Client: What is the target, and where does the binder sit on it?

Consultant: It is a metal-sulfur cluster assembly factor from a Betaproteobacteria bacterium. The site combines short helices and loops, mixing charged side chains with hydrophobic patches. All structures and binding changes here are a computational model's predictions, not observations.

Client: The target sequence is: MIEPIPEHERTGPEWEALRSVIDPELGVNIVDLGLVYGLQRDGDVVRLQVTMTTPACPLTGVIEDDIDAALKALEGVSHVDLEWVWEPPWDPSMMSDSARALLGR

The starting nanobody is: QVQLVESGGGLVQPGGSLRLSCAASGFTFSKAPLNWYRQVPGQGLEWVTSINIYGKTYYADSVKGRFTVSRDNPKSTVSLQMNSLKPEDTGVYYCMADTFEGESEYHWGQGTQVTVSS

Modelled complex:
């Protein structure tokens, strides 16, 4: 349903903040992993669609808390509306070239 | 030009401690997440720890509770305190900076050897 946003379009303060959120199993930020399928800012609300590298990952709560904190550190953001999405299923081709090289994928 | 230079490696007995340091230049240090990786003999490259631009730390399960990462933005350094070292921790430790200037770029130091042996 939702395809990952091309790397050159992932710019701006919301994307920069998300680059600070690390997947603790892989040690790579969630933007480079291609886990953020969509991102929209509407005033004080940031909406995003996020996936994991494996469905039913027990780390969703940890990642969700980190995303919430990172985005709320931005000026004017008071709400984060995170939707977990599983379609299309994540695959290694969604990673940045640098992340794929690092992880051997 | 980006430079990362690790130091502080050496030979230590099991249960001992070492503190690694990584001096950085050539990029805006405060805007880059910093990482430690290690090359363990016979086991490819392994992520050890990260510290983001806000100071939040992340650790691989194998080092959690024993290692502590920190950054000193005014001095452009990232450090790794390694306690309760085990033979399994032996390897070459690399500092890596995750820079973004329109595209993600990973910059690596040359590494520092850590040997844990009795």

Numbering is sequential along each chain rather than by an antibody scheme, and each step modifies the binder's running best. What do Y58F in CDR2 and S104I in CDR3 do?

Consultant: The pair is predicted to be harmful. Binder Tyr58 packs on target Ile22 and hydrogen-bonds to Asp66, while binder Ser104 hydrogen-bonds to target Arg19 and Asp32 and, through backbone, Glu7 and Ser98. Both changes remove a hydroxyl, a plausible cost, but the variant has no reliable pose to check.

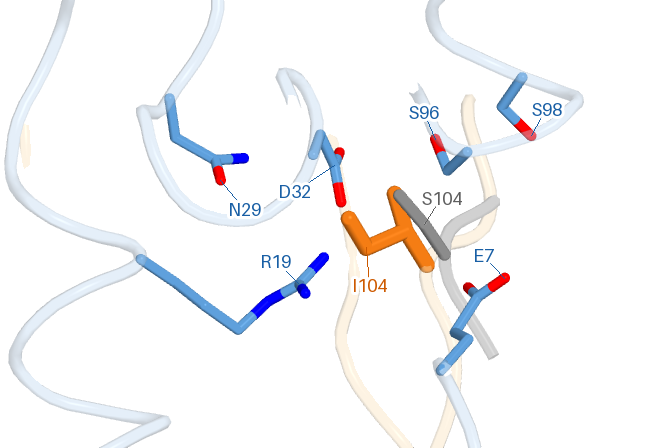
S104I laid onto the earlier pose near target Arg19 and Asp32, with the old side chain gray, the new one orange and target residues blue. The close-ups each come from a single predicted structure, whose polar contacts are dashed; a bond that most other predictions lack is treated as absent in the text.

Client: What about K31N in CDR1, Y58K, and E103K in CDR3?

Consultant: Predicted affinity is much lower. Binder Lys31 and Glu103 only graze target Glu16 and Glu7, so I suspect the loss of Tyr58's ring and hydroxyl. The new contacts are uncertain, and the changes cannot be separated.

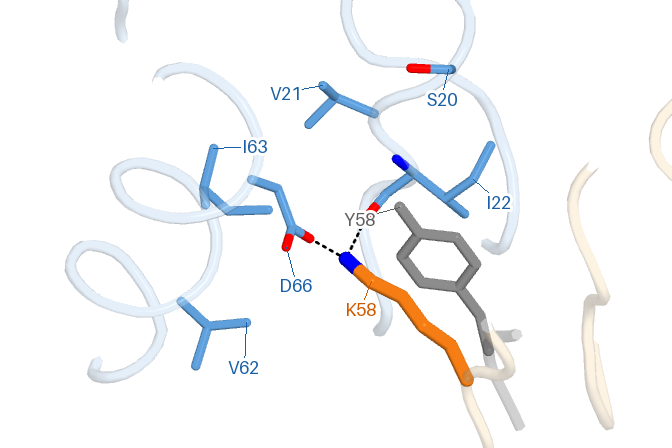
Y58K with target Ser20, Ile22 and Asp66.

Client: And D98Q, E103D and S104P, all in CDR3?

Consultant: They are predicted to be very harmful. Binder Asp98 forms a salt bridge with target Arg19 and a hydrogen bond with Asn29, despite lying near the like-charged Asp32. Glutamine gives up the charge, and proline lacks serine's hydroxyl and backbone NH. Either could matter; no dependable pose emerges.

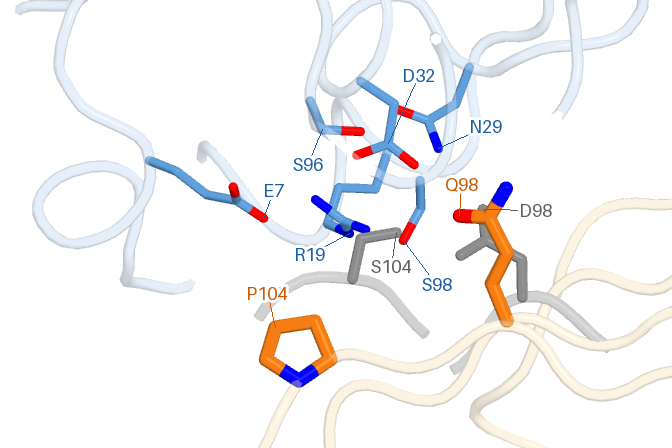
S104P and D98Q laid onto the earlier pose near target Arg19, Asn29 and Asp32.

Client: Suppose those positions take D98F, E103D and S104I.

Consultant: Predicted affinity is far lower. Phenylalanine and isoleucine cannot reproduce the side-chain bonds that binder Asp98 and Ser104 make around target Arg19. Hydrophobic groups probably suit that polar patch poorly, though their placement is unresolved.

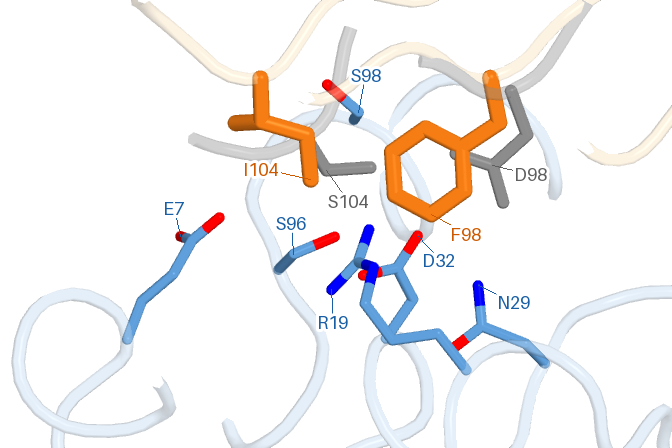
S104I and D98F laid onto the earlier pose near target Arg19, Asn29 and Asp32.

Client: What does Y106F in CDR3 do alone?

Consultant: It is predicted to be very harmful. Binder Tyr106 packs on target Ser98 and Leu102 and hydrogen-bonds to Asp32. Only the hydroxyl is removed, yet the model no longer places the binder confidently, which suggests that the bond to Asp32 is important.

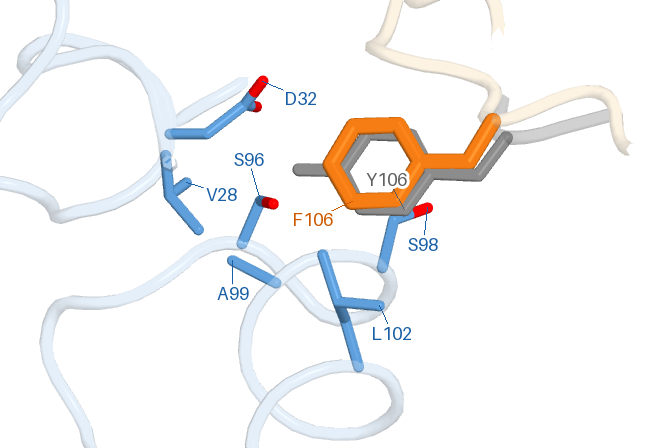
Y106F with target Asp32, Ser98 and Leu102.

Client: How do K56R and Y58R fare in CDR2?

Consultant: Predicted affinity drops sharply. Binder Lys56 packs against target Asp66 and forms a salt bridge with it. Arginines could in principle pair with that acid, but no trustworthy pose appears. Positive charge may be a poor substitute for Tyr58's ring against target Ile22.

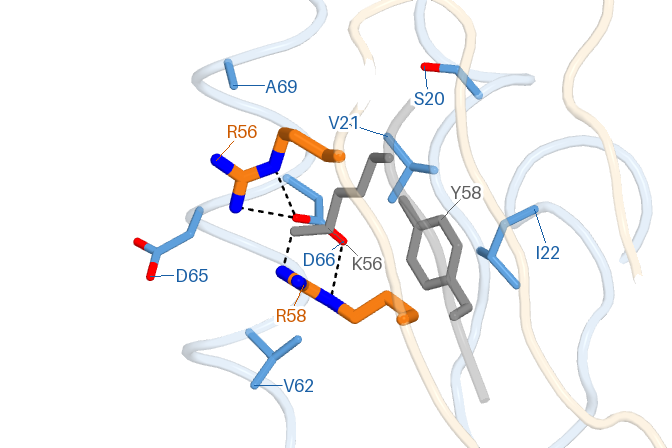
Y58R and K56R with target Ile22, Asp65 and Asp66.

Client: What about N35H in CDR1 with E103R?

Consultant: Predicted affinity is much higher, and this becomes the running best. Binder position 35 grazed target Gly27 and now also brushes Ile22; position 103 still only skims target Glu7. Elsewhere, binder Ser50 gains packing on target Ile22 and binder Phe100 on Glu7, while Ser104 loses its bond to Arg19. Reversing the charge near Glu7 may help, but these contacts hardly explain so large a gain, and neither change is isolated.

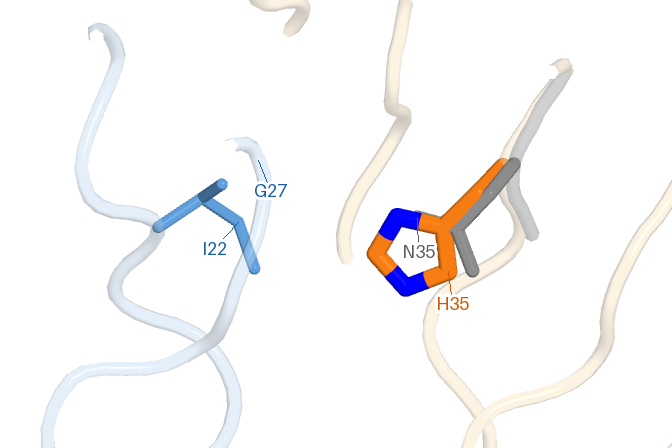
N35H with target Ile22 and Gly27.

Client: What does P33I in CDR1 do?

Consultant: It is predicted to be helpful and is carried forward. The binder's proline lay only loosely by target Arg19 and Ser20, whereas isoleucine packs on target Ile22. Binder Ile53 also gains packing on target Glu16. A branched hydrophobic side chain probably fills this space better.

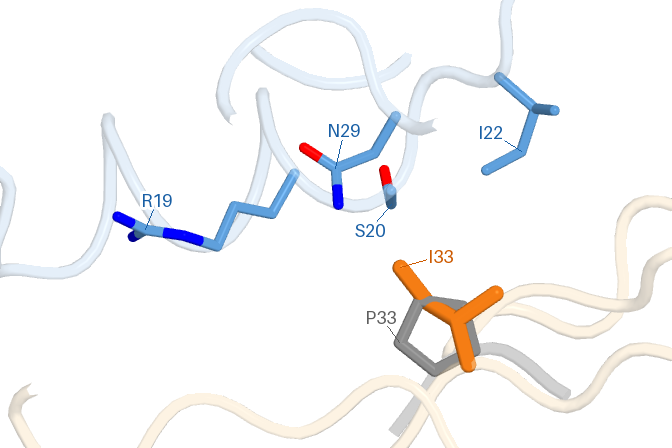
P33I with target Arg19, Ser20 and Ile22.

Client: How about Y58D, S104R and Y106D?

Consultant: The set is predicted to be very harmful. The binder loses two packing rings and puts acids where its tyrosines bonded to target Asp66 and Asp32, inviting repulsion. Arginine is also far bulkier than Ser104. These are inferences, since the variant's pose is unclear.

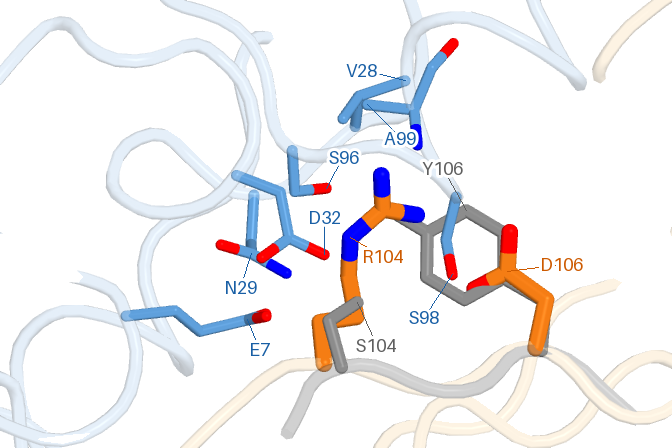
S104R and Y106D laid onto the earlier pose near target Glu7, Asp32 and Ser98.

Client: And G102D with R103L in CDR3?

Consultant: Predicted affinity is much lower. Binder Gly102 has only glancing contact with target Glu7 and His8, and Arg103 with Glu7, so lost contacts explain little, and new ones cannot be assigned. Making the loop more negative beside Glu7, or losing glycine's flexibility, could be responsible.

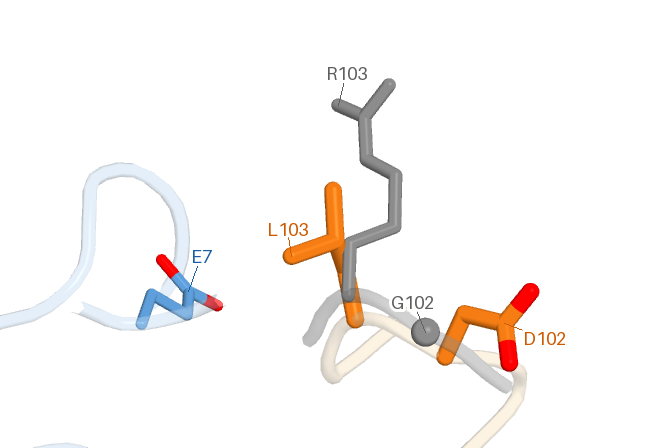
R103L and G102D with target Glu7.

Client: What happens with L34M in CDR1, plus F100Y and E101G in CDR3?

Consultant: Predicted affinity is higher, making this the running best. Binder Phe100 packed on target Glu7, Thr11 and Arg19. Tyr100 packs on Arg10, Thr11 and Arg19 and hydrogen-bonds to the backbone of Glu7 and Arg10. Binder Ile33 shifts from target Ile22 to Arg19, and Ser104 gains bonds to target Ser96 and Ser98. The added hydroxyl is an appealing explanation, as positions 34 and 101 make no steady contact before or after, but they could act indirectly.

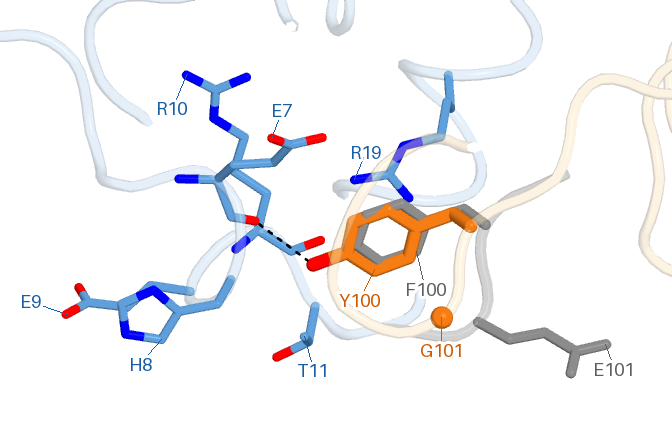
F100Y and E101G with target Glu7, Arg10, Thr11 and Arg19.

Client: What about S104H alone?

Consultant: It is predicted to be very harmful. Binder Ser104 now bonds to target Ser96 and Ser98, with backbone bonds to Glu7 and Ser98. Histidine is polar too, yet yields no convincing pose. The spot probably needs a small hydroxyl-bearing residue, consistent with the earlier isoleucine, proline and arginine variants.

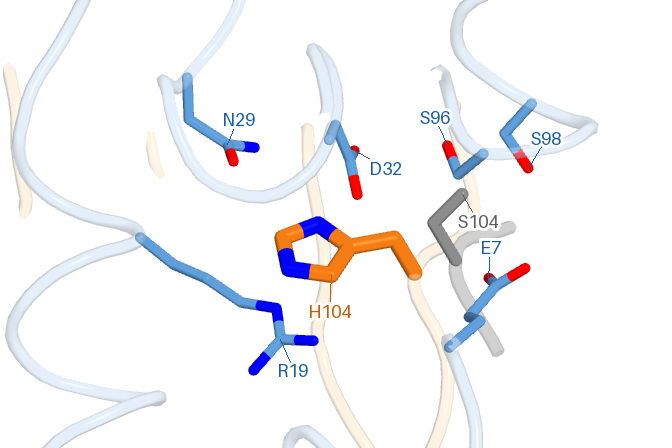
S104H with target Glu7, Ser96 and Ser98.

Client: How do S50W in CDR2 and Y100Q fare?

Consultant: Predicted affinity falls steeply. Binder Ser50 now just brushes target Ile22 and Gly27, where tryptophan might not fit. Glutamine lacks the ring that Tyr100 lays on target Arg10, Thr11 and Arg19. With the geometry unresolved, either may be at fault.

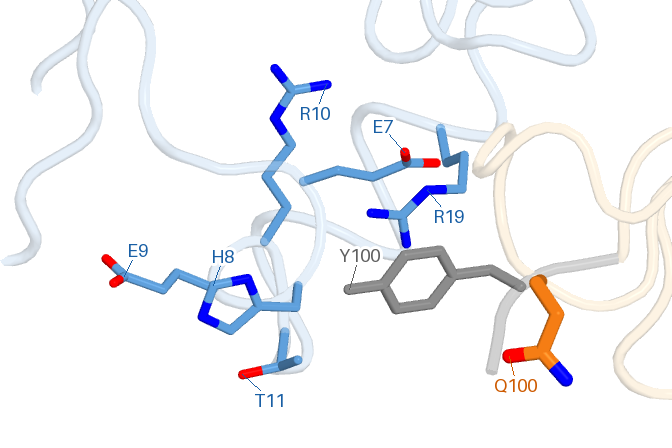
Y100Q laid onto the earlier pose near target Glu7, Arg10, Thr11 and Arg19.

Client: And K56N, Y58S and Y100N?

Consultant: Together they are predicted to be very harmful. The binder gives up its salt bridge to target Asp66 and two rings, including Tyr58, which now also bonds to target Ser20's backbone. Short polar replacements probably cannot reach the same partners, though no firm pose shows this.

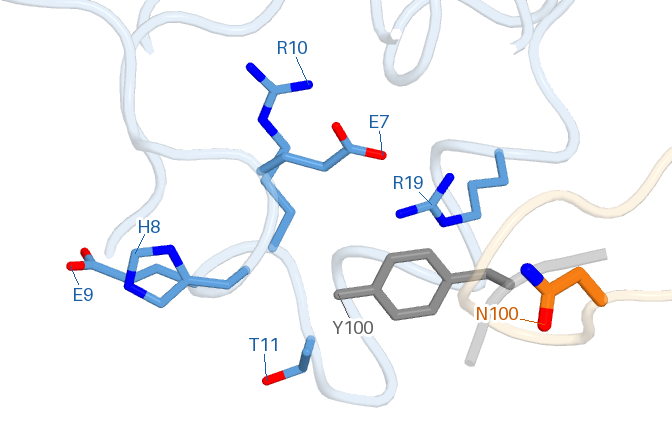
Y100N with target Glu7, Arg10, Thr11 and Arg19.

Client: What about Y54F in CDR2, with Y100F and Y106W?

Consultant: Predicted affinity is far lower. Binder position 54 moves from target Ala17 and Ser20 to Ala70 and Ala73. Phe100 packs on target Glu16 and Arg19 without Tyr100's backbone bonds, and Trp106 adds packing on Val28 and Asp32 but loses the hydrogen bond to Asp32. Binder Tyr58 and Ser104 also lose backbone bonds to target Ser20 and Glu7. Some new packing appears elsewhere, but apparently does not make up for the lost bonds.

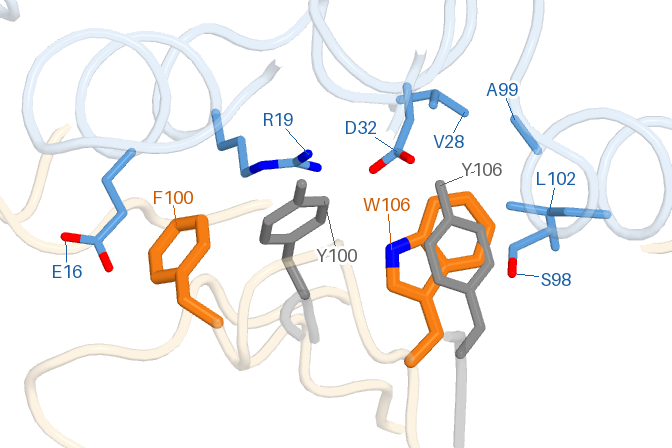
Y106W and Y100F with target Glu16, Arg19, Val28 and Asp32.

Client: What does Y58I do by itself?

Consultant: It is predicted to be very harmful. Isoleucine might still pack on target Ile22, but its side chain cannot replace Tyr58's hydrogen bonds to Asp66 and Ser20's backbone. The model finds no secure placement, suggesting that hydrophobicity alone is insufficient here.

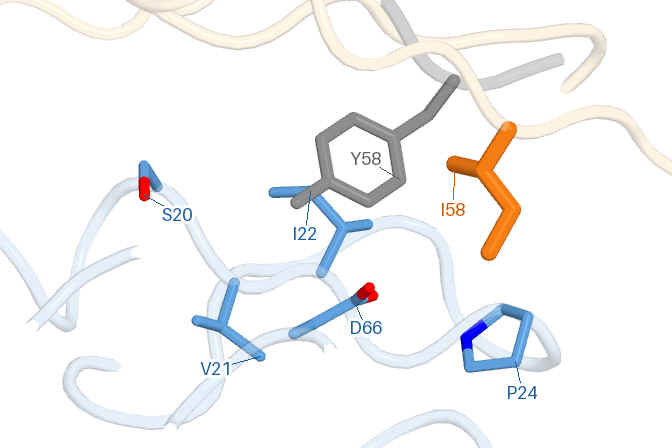
Y58I with target Ser20, Ile22 and Asp66.

Client: And Y58H with G102Q?

Consultant: Predicted affinity is much lower. Histidine offers a polar ring but may be too short to link target Ser20, Ile22 and Asp66 as tyrosine does. Glutamine replaces the flexible binder glycine near target Glu7 and His8. The pose is uncertain, and neither change can be singled out.

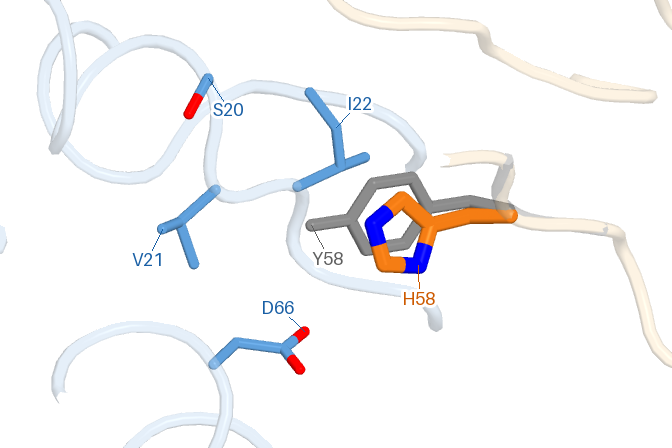
Y58H laid onto the earlier pose near target Ser20, Ile22 and Asp66.

Client: Which design is best overall?

Consultant: The one carrying P33I, L34M, N35H, F100Y, E101G and E103R. Its predicted affinity is much higher than the starting design's, and its interface is modelled with confidence.

Its sequence is: QVQLVESGGGLVQPGGSLRLSCAASGFTFSKAIMHWYRQVPGQGLEWVTSINIYGKTYYADSVKGRFTVSRDNPKSTVSLQMNSLKPEDTGVYYCMADTYGGRSEYHWGQGTQVTVSS

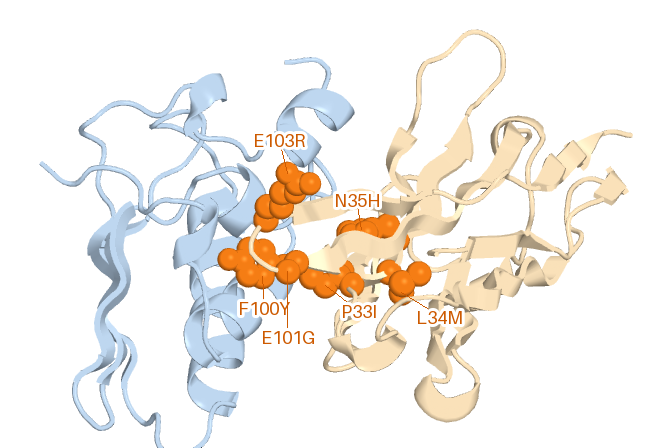
The final complex, with the target pale blue, the binder pale orange and side chains that differ from the start as orange spheres.

Client: So what does this target want from a binder?

Consultant: The predictions favor tyrosines that both pack and hydrogen-bond: binder Tyr58 at target Ser20, Ile22 and Asp66, binder Tyr106 at target Asp32 and Leu102, and binder Tyr100 against the target stretch from Glu7 to Thr11. They also favor a small serine at binder position 104 and a hydrophobic isoleucine at 33. Single changes support positions 33, 58, 104 and 106; the case for Tyr100, His35 and Arg103 rests on combined changes.

Around these, the modelled binder pairs Lys31 and Lys56 with target Glu16 and Asp66, and bonds Asp98 to target Asn29. Its Asn52, Ile53 and Tyr54 cover the target from Glu16 to Ser20. In the framework, Trp47 packs on target Pro24 and Gly27, and Tyr37 and Trp108 on Leu102.

The predictions argue against stripping hydroxyls from the three key tyrosines or enlarging Ser104. With less certainty, they also disfavor replacing binder Asp98 or Gly102, or placing new acids beside target Glu7, Asp32 and Asp66.